Engineer: The binder covers a largely helical surface of the Pseudomonas type III secretion protein YscO, where aromatic and aliphatic side chains lie among charged ones.
The target sequence is MNARQLNQLQQLRALREERATRELASQRHQREQADAQLSQAQQRLHDHRAALAARAEQVFGRFSEGLSVGAWQAAQEQLEALAESDEALTGEVDAAHQHLDFHQREEQALREQRLARQRQLDACDVLVQARQRRDLLEQERREESDELPSPQVRP
The starting minibinder is NLIKKFLKILKKFKKDFKKIADALIAQGDVKGALEFLDKFINAADRILKSLKAGADPEEKKELDEAQKALDEIKKKYKKFEKEIKKKEKK

Analyst: Every structure and outcome here is computed, with no experimental confirmation. Mutations are always in the binder, and each variant is compared with the baseline, the best design so far.

Engineer: Would you expect leucine in place of Phe40 to destabilise the complex?

Analyst: Yes, it is likely destabilised. Phe40, on the second helix, nestles against the target's Phe60, Phe63 and Leu79. With leucine there is no reliable binding arrangement, perhaps because this design depends on the larger ring.

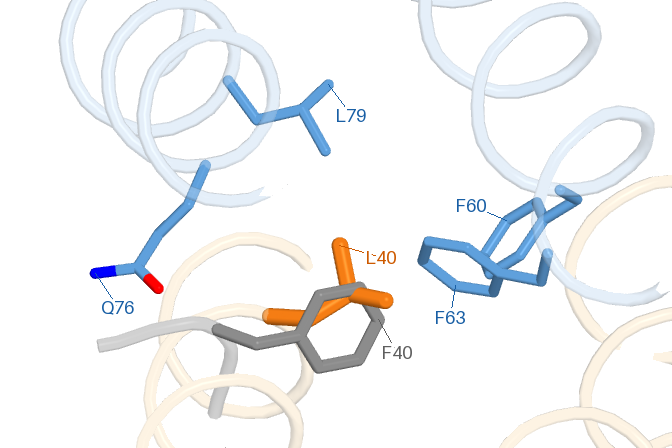
Leucine in place of Phe40 near target Phe60, Phe63 and Leu79, with old side chains gray, new ones orange and target residues blue. In every panel, a dashed line is a polar contact in that particular model; a bond that most other predictions lack is treated as absent in the text.

Engineer: Is weaker binding predicted with tyrosine in place of Gln27 and methionine in place of Phe40?

Analyst: Yes, weaker binding is predicted. Gln27, on the first helix, hydrogen-bonds to the target backbone from Gly66 to Val69, which tyrosine may struggle to imitate. But the Phe40 ring goes too, and the variant's placement is uncertain, so either could be responsible.

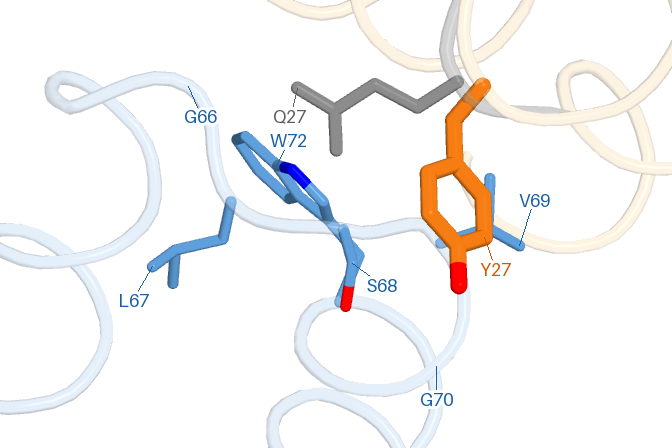
Tyrosine in place of Gln27, overlaid on the earlier pose, near target Gly66 to Gly70 and Trp72.

Engineer: What is predicted for methionine in place of Phe13 with glutamate in place of Ser50?

Analyst: Decline. Phe13 has no steady target contact here, whereas Ser50 hydrogen-bonds to the target's Arg49, Asp86 and Thr90. Glutamate could crowd that site and repel Asp86, but no dependable pose emerges and the mutations cannot be separated.

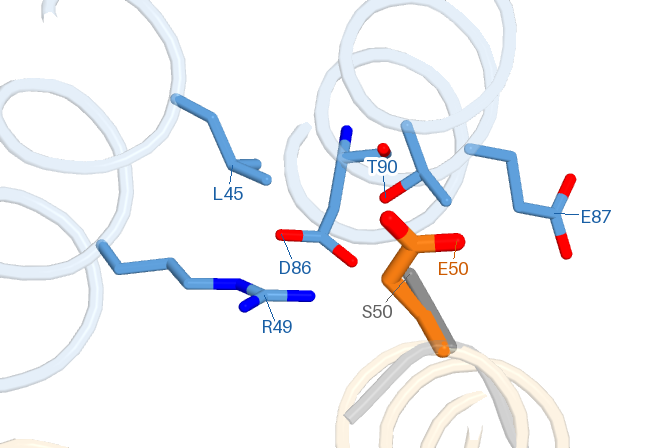
Glutamate in place of Ser50, overlaid on the earlier pose, near target Arg49, Asp86 and Thr90.

Engineer: Up, down or flat: predicted binding with aspartate in place of Leu51?

Analyst: Down, by prediction. Leu51 leans on the target's Arg49, and aspartate leaves the docking unresolved. An opposite charge sounds attractive, but arginine also has a hydrocarbon stem, which leucine probably suits better.

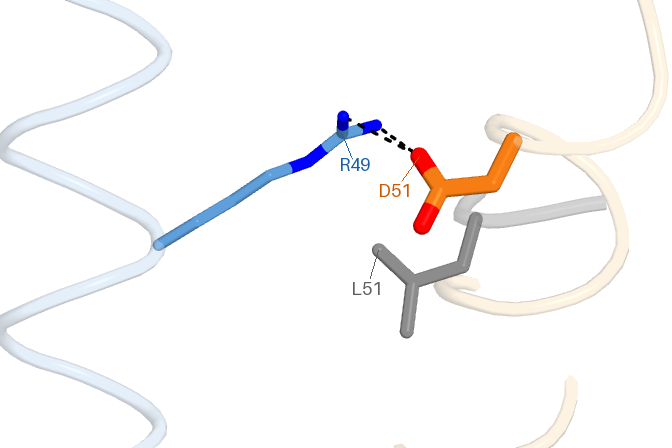
Aspartate in place of Leu51 beside target Arg49.

Engineer: Should histidine in place of Phe13 with glutamine in place of Lys39 destabilise the complex?

Analyst: Yes, it likely does. Lys39 lies against the target's Gln76 and hydrogen-bonds to it through its own backbone, which glutamine could also do. The variant has no trustworthy pose, so the cause is unclear, though both variants that give up Phe13 are predicted to fare worse.

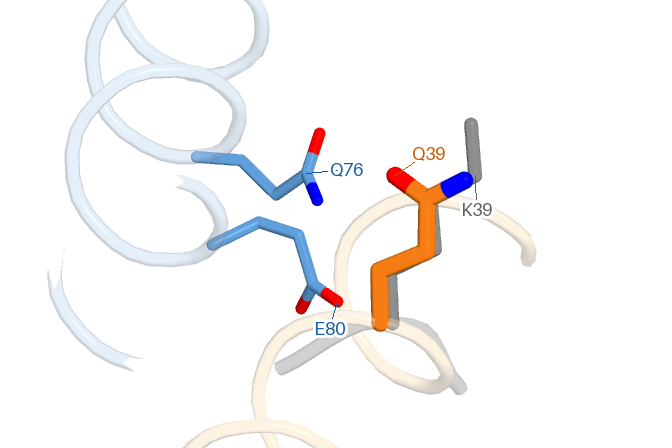
Glutamine in place of Lys39 near target Gln76 and Glu80.

Engineer: Is poorer binding expected with isoleucine in place of Phe40?

Analyst: Yes, poorer binding is expected. As with leucine, no clear arrangement replaces the ring's contacts with the target's Phe60, Phe63 and Leu79. Being hydrophobic seems insufficient in this baseline.

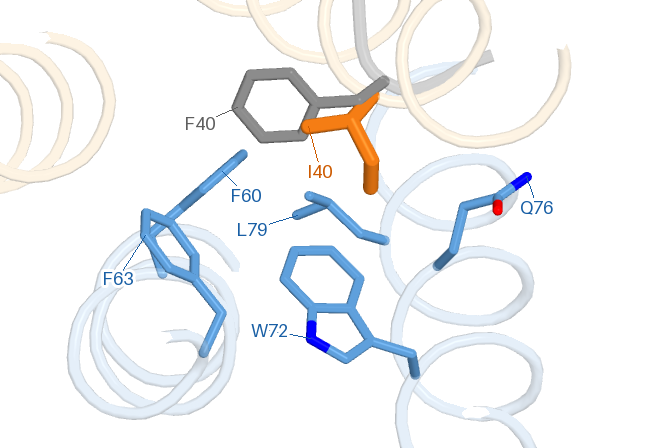
Isoleucine in place of Phe40 near target Phe60, Phe63, Trp72 and Leu79.

Engineer: A verdict on the predicted effect of tyrosine in place of Ile9?

Analyst: None. Ile9, on the first helix, touches the target's Ala56 and Phe60, while tyrosine touches Phe60 and Phe63. That looks like an even trade, and the starting design remains the baseline.

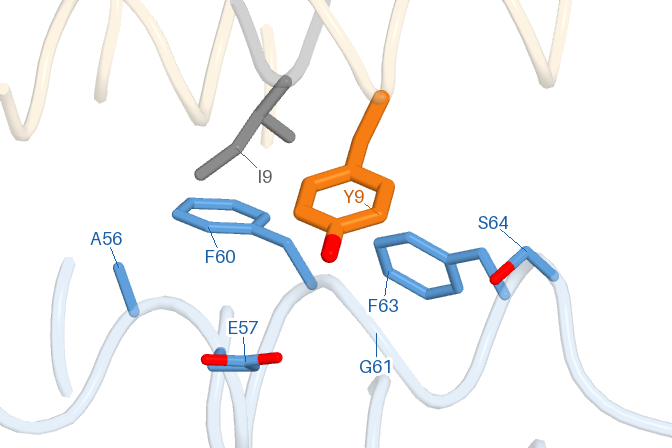
Tyrosine in place of Ile9 near target Ala56, Phe60 and Phe63.

Engineer: Up, down or flat with proline in place of Ile20?

Analyst: Up, the prediction says, and this becomes the baseline. Both side chains meet the target's Trp72, but binder Leu24 now reaches target Val69, and binder Phe40 reaches Trp72. Proline usually disturbs helices; here it may reseat the first helix favorably, though that is an inference.

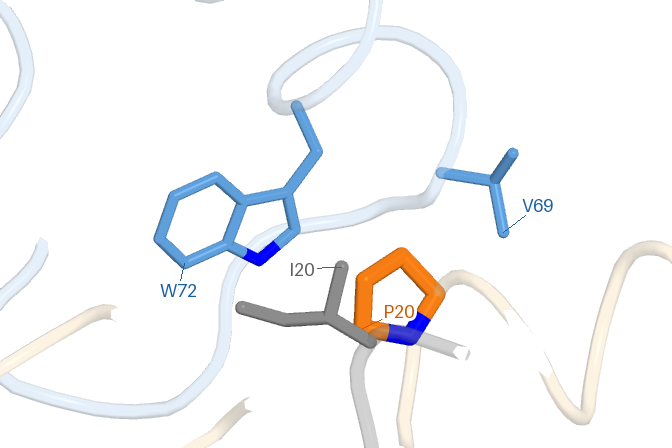
Proline in place of Ile20 near target Val69 and Trp72, with the old binder overlaid on the new pose.

Engineer: Would you expect alanine in place of Leu2 with phenylalanine in place of Ile9 to destabilise the complex?

Analyst: Yes, destabilisation is likely. Leu2 covers the target's Arg49, Leu52 and Ala53, and alanine keeps only Arg49. Phe9 retains target Phe60 and adds Ala56 and Leu79, while binder Phe13 and Phe36 lose target Trp72 and Gln73 respectively. Since position 9 tolerated tyrosine, the shortened Leu2 is the likelier cause, though it is not isolated.

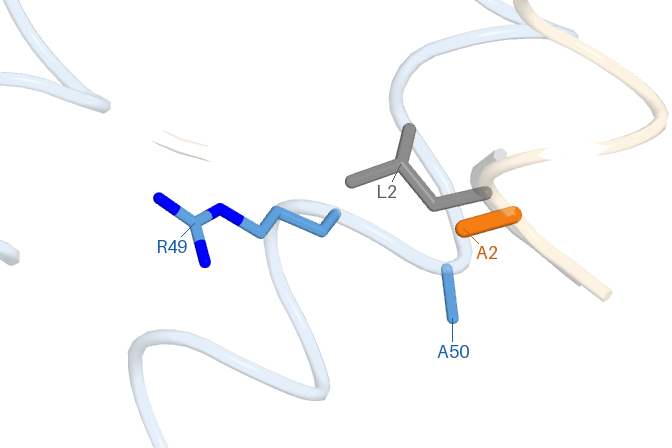
Alanine in place of Leu2 near target Arg49 and Ala50, with the old binder overlaid on the new pose.

Engineer: Is weaker binding predicted with lysine in place of Ala53 and glutamine in place of Gly54?

Analyst: No, better binding is predicted, and both are carried forward. Neither original residue steadily touches the target. Lys53, ending the second helix, now rests on target Thr90. Gln54, in the following loop, meets target Leu45 and Val93 and hydrogen-bonds to Asp94 and, through its backbone, Arg49. Together the longer side chains appear to extend the interface.

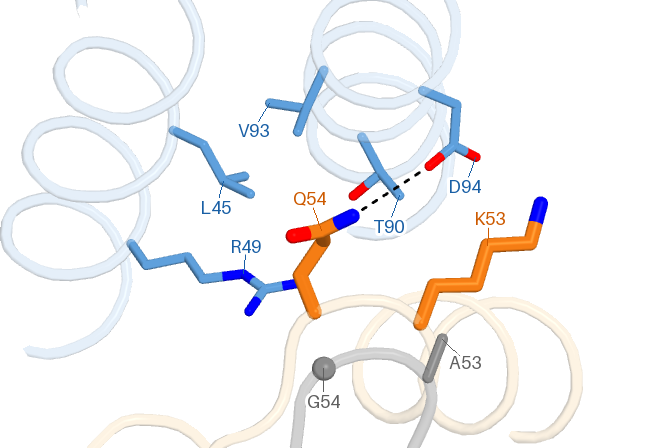
Lysine in place of Ala53 and glutamine in place of Gly54 near target Leu45, Arg49, Thr90, Val93 and Asp94.

Engineer: What is the forecast for arginine in place of Lys5 with methionine in place of Arg46?

Analyst: Decline, and a large one. Lys5 forms a salt bridge with target Glu57, and Arg46 forms one with target Glu87 while touching Ala83. No credible pose remains. Arginine preserves the charge at position 5, so neutralising position 46 is the more plausible cause, but it is not tested alone.

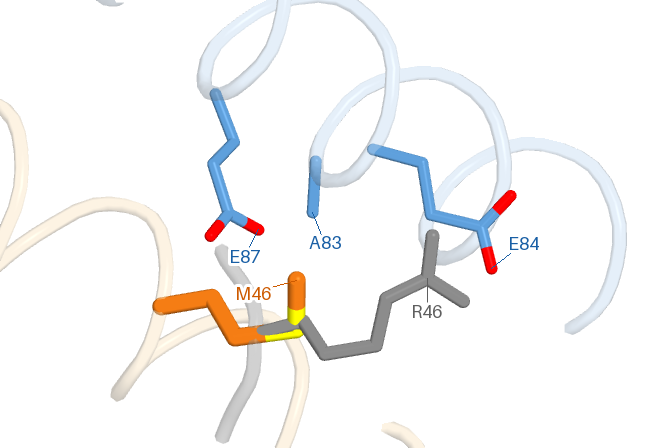
Methionine in place of Arg46 near target Ala83, Glu84 and Glu87.

Engineer: Up, down or flat with methionine in place of Leu24 and phenylalanine in place of Ile47?

Analyst: Flat, as modelled, so neither is kept. Met24 retains target Val69. Phe47 keeps isoleucine's contacts with target Leu79, Leu82 and Ala83 and adds Asp86. Binder Ser50 gains contact with target Glu87, but binder Lys5 loses its salt bridge, so the changes may cancel.

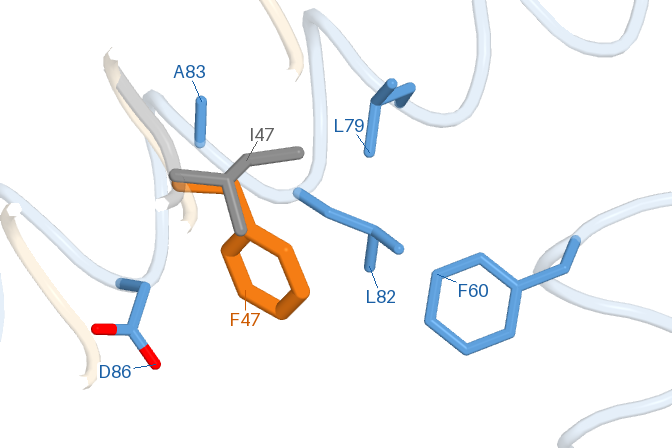
Phenylalanine in place of Ile47 near target Leu79, Leu82, Ala83 and Asp86.

Engineer: Would phenylalanine in place of Lys12 destabilise the complex?

Analyst: No, stability likely stays the same, and lysine remains. Both lie against the target's Phe63 and Trp72, but only lysine hydrogen-bonds to the Phe63 backbone. Aromatic contact may just repay that loss.

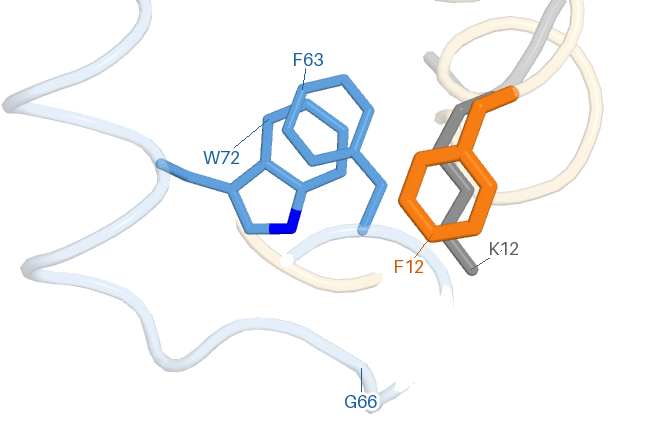
Phenylalanine in place of Lys12 near target Phe63, Gly66 and Trp72.

Engineer: Is poorer binding expected with valine in place of Lys5 and leucine in place of Ala44?

Analyst: No, better binding is expected, and this is the new baseline. Val5 sits against target Ala56, while binder Lys8 takes over the salt bridge to target Glu57. Leu44 reaches target Leu79, where alanine made no steady contact. Binder Asp16 also meets target Trp72, although Gln54 loses its backbone hydrogen bond. The pair probably adds hydrophobic contact without sacrificing charge pairing.

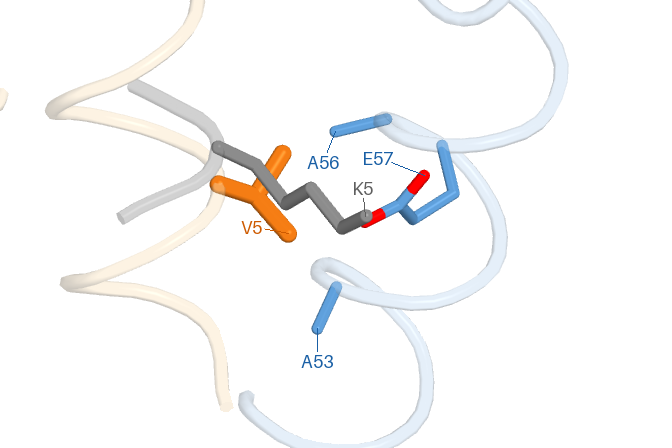
Valine in place of Lys5 near target Ala53, Ala56 and Glu57.

Engineer: A verdict on the predicted effect of arginine in place of Lys39 with leucine in place of Phe40?

Analyst: None, so the baseline stands. Arg39 keeps target Gln76 and adds a salt bridge to Glu80. Leu40 also keeps Gln76, but exchanges target Trp72 and Leu79 for Phe63. Binder Ile9 gains target Ala56 and Phe63, while binder Phe13 and Asp16 lose Trp72. Leucine alone hurt the starting design, so the new salt bridge or the accumulated mutations may compensate.

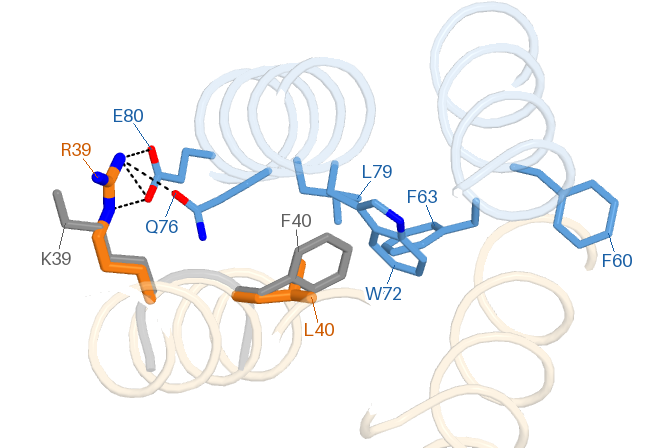
Arginine in place of Lys39 and leucine in place of Phe40 near target Phe63, Trp72, Gln76, Leu79 and Glu80.

Engineer: Which design is best overall?

Analyst: The one carrying Val5, Pro20, Leu44, Lys53 and Gln54. It is predicted to bind far better than the start, with a confidently modelled interface.
Its sequence is NLIKVFLKILKKFKKDFKKPADALIAQGDVKGALEFLDKFINALDRILKSLKKQADPEEKKELDEAQKALDEIKKKYKKFEKEIKKKEKK

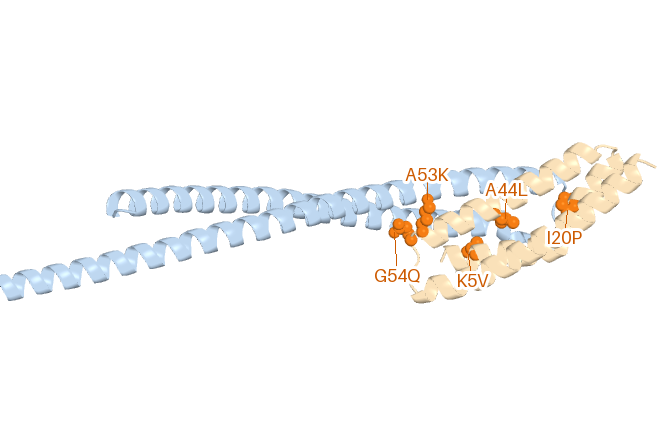
The final complex, with the target pale blue, the binder pale orange and side chains that differ from the start as orange spheres.

Engineer: What does this target want from a binder?

Analyst: The predictions favor hydrophobic coverage from both helices. Binder Leu2, Val5 and Ile9 cover the target from Arg49 to Phe60. Binder Phe13, Pro20, Phe36 and Phe40 gather around target Trp72, and binder Leu44 and Ile47 meet target Leu79.

Around that core, they favor positive charges at binder positions 8 and 46, facing target Glu57 and Glu87, a small hydrogen-bonding serine at 50, and long polar side chains at 53 and 54. Extra aromatic bulk at 9, 12 or 47 brings no evident gain. They disfavor aspartate at 51 and an uncompensated loss of the Phe40 ring. On evidence from paired mutations only, they also argue against shrinking Leu2, replacing Phe13, neutralising Arg46 or putting glutamate at 50.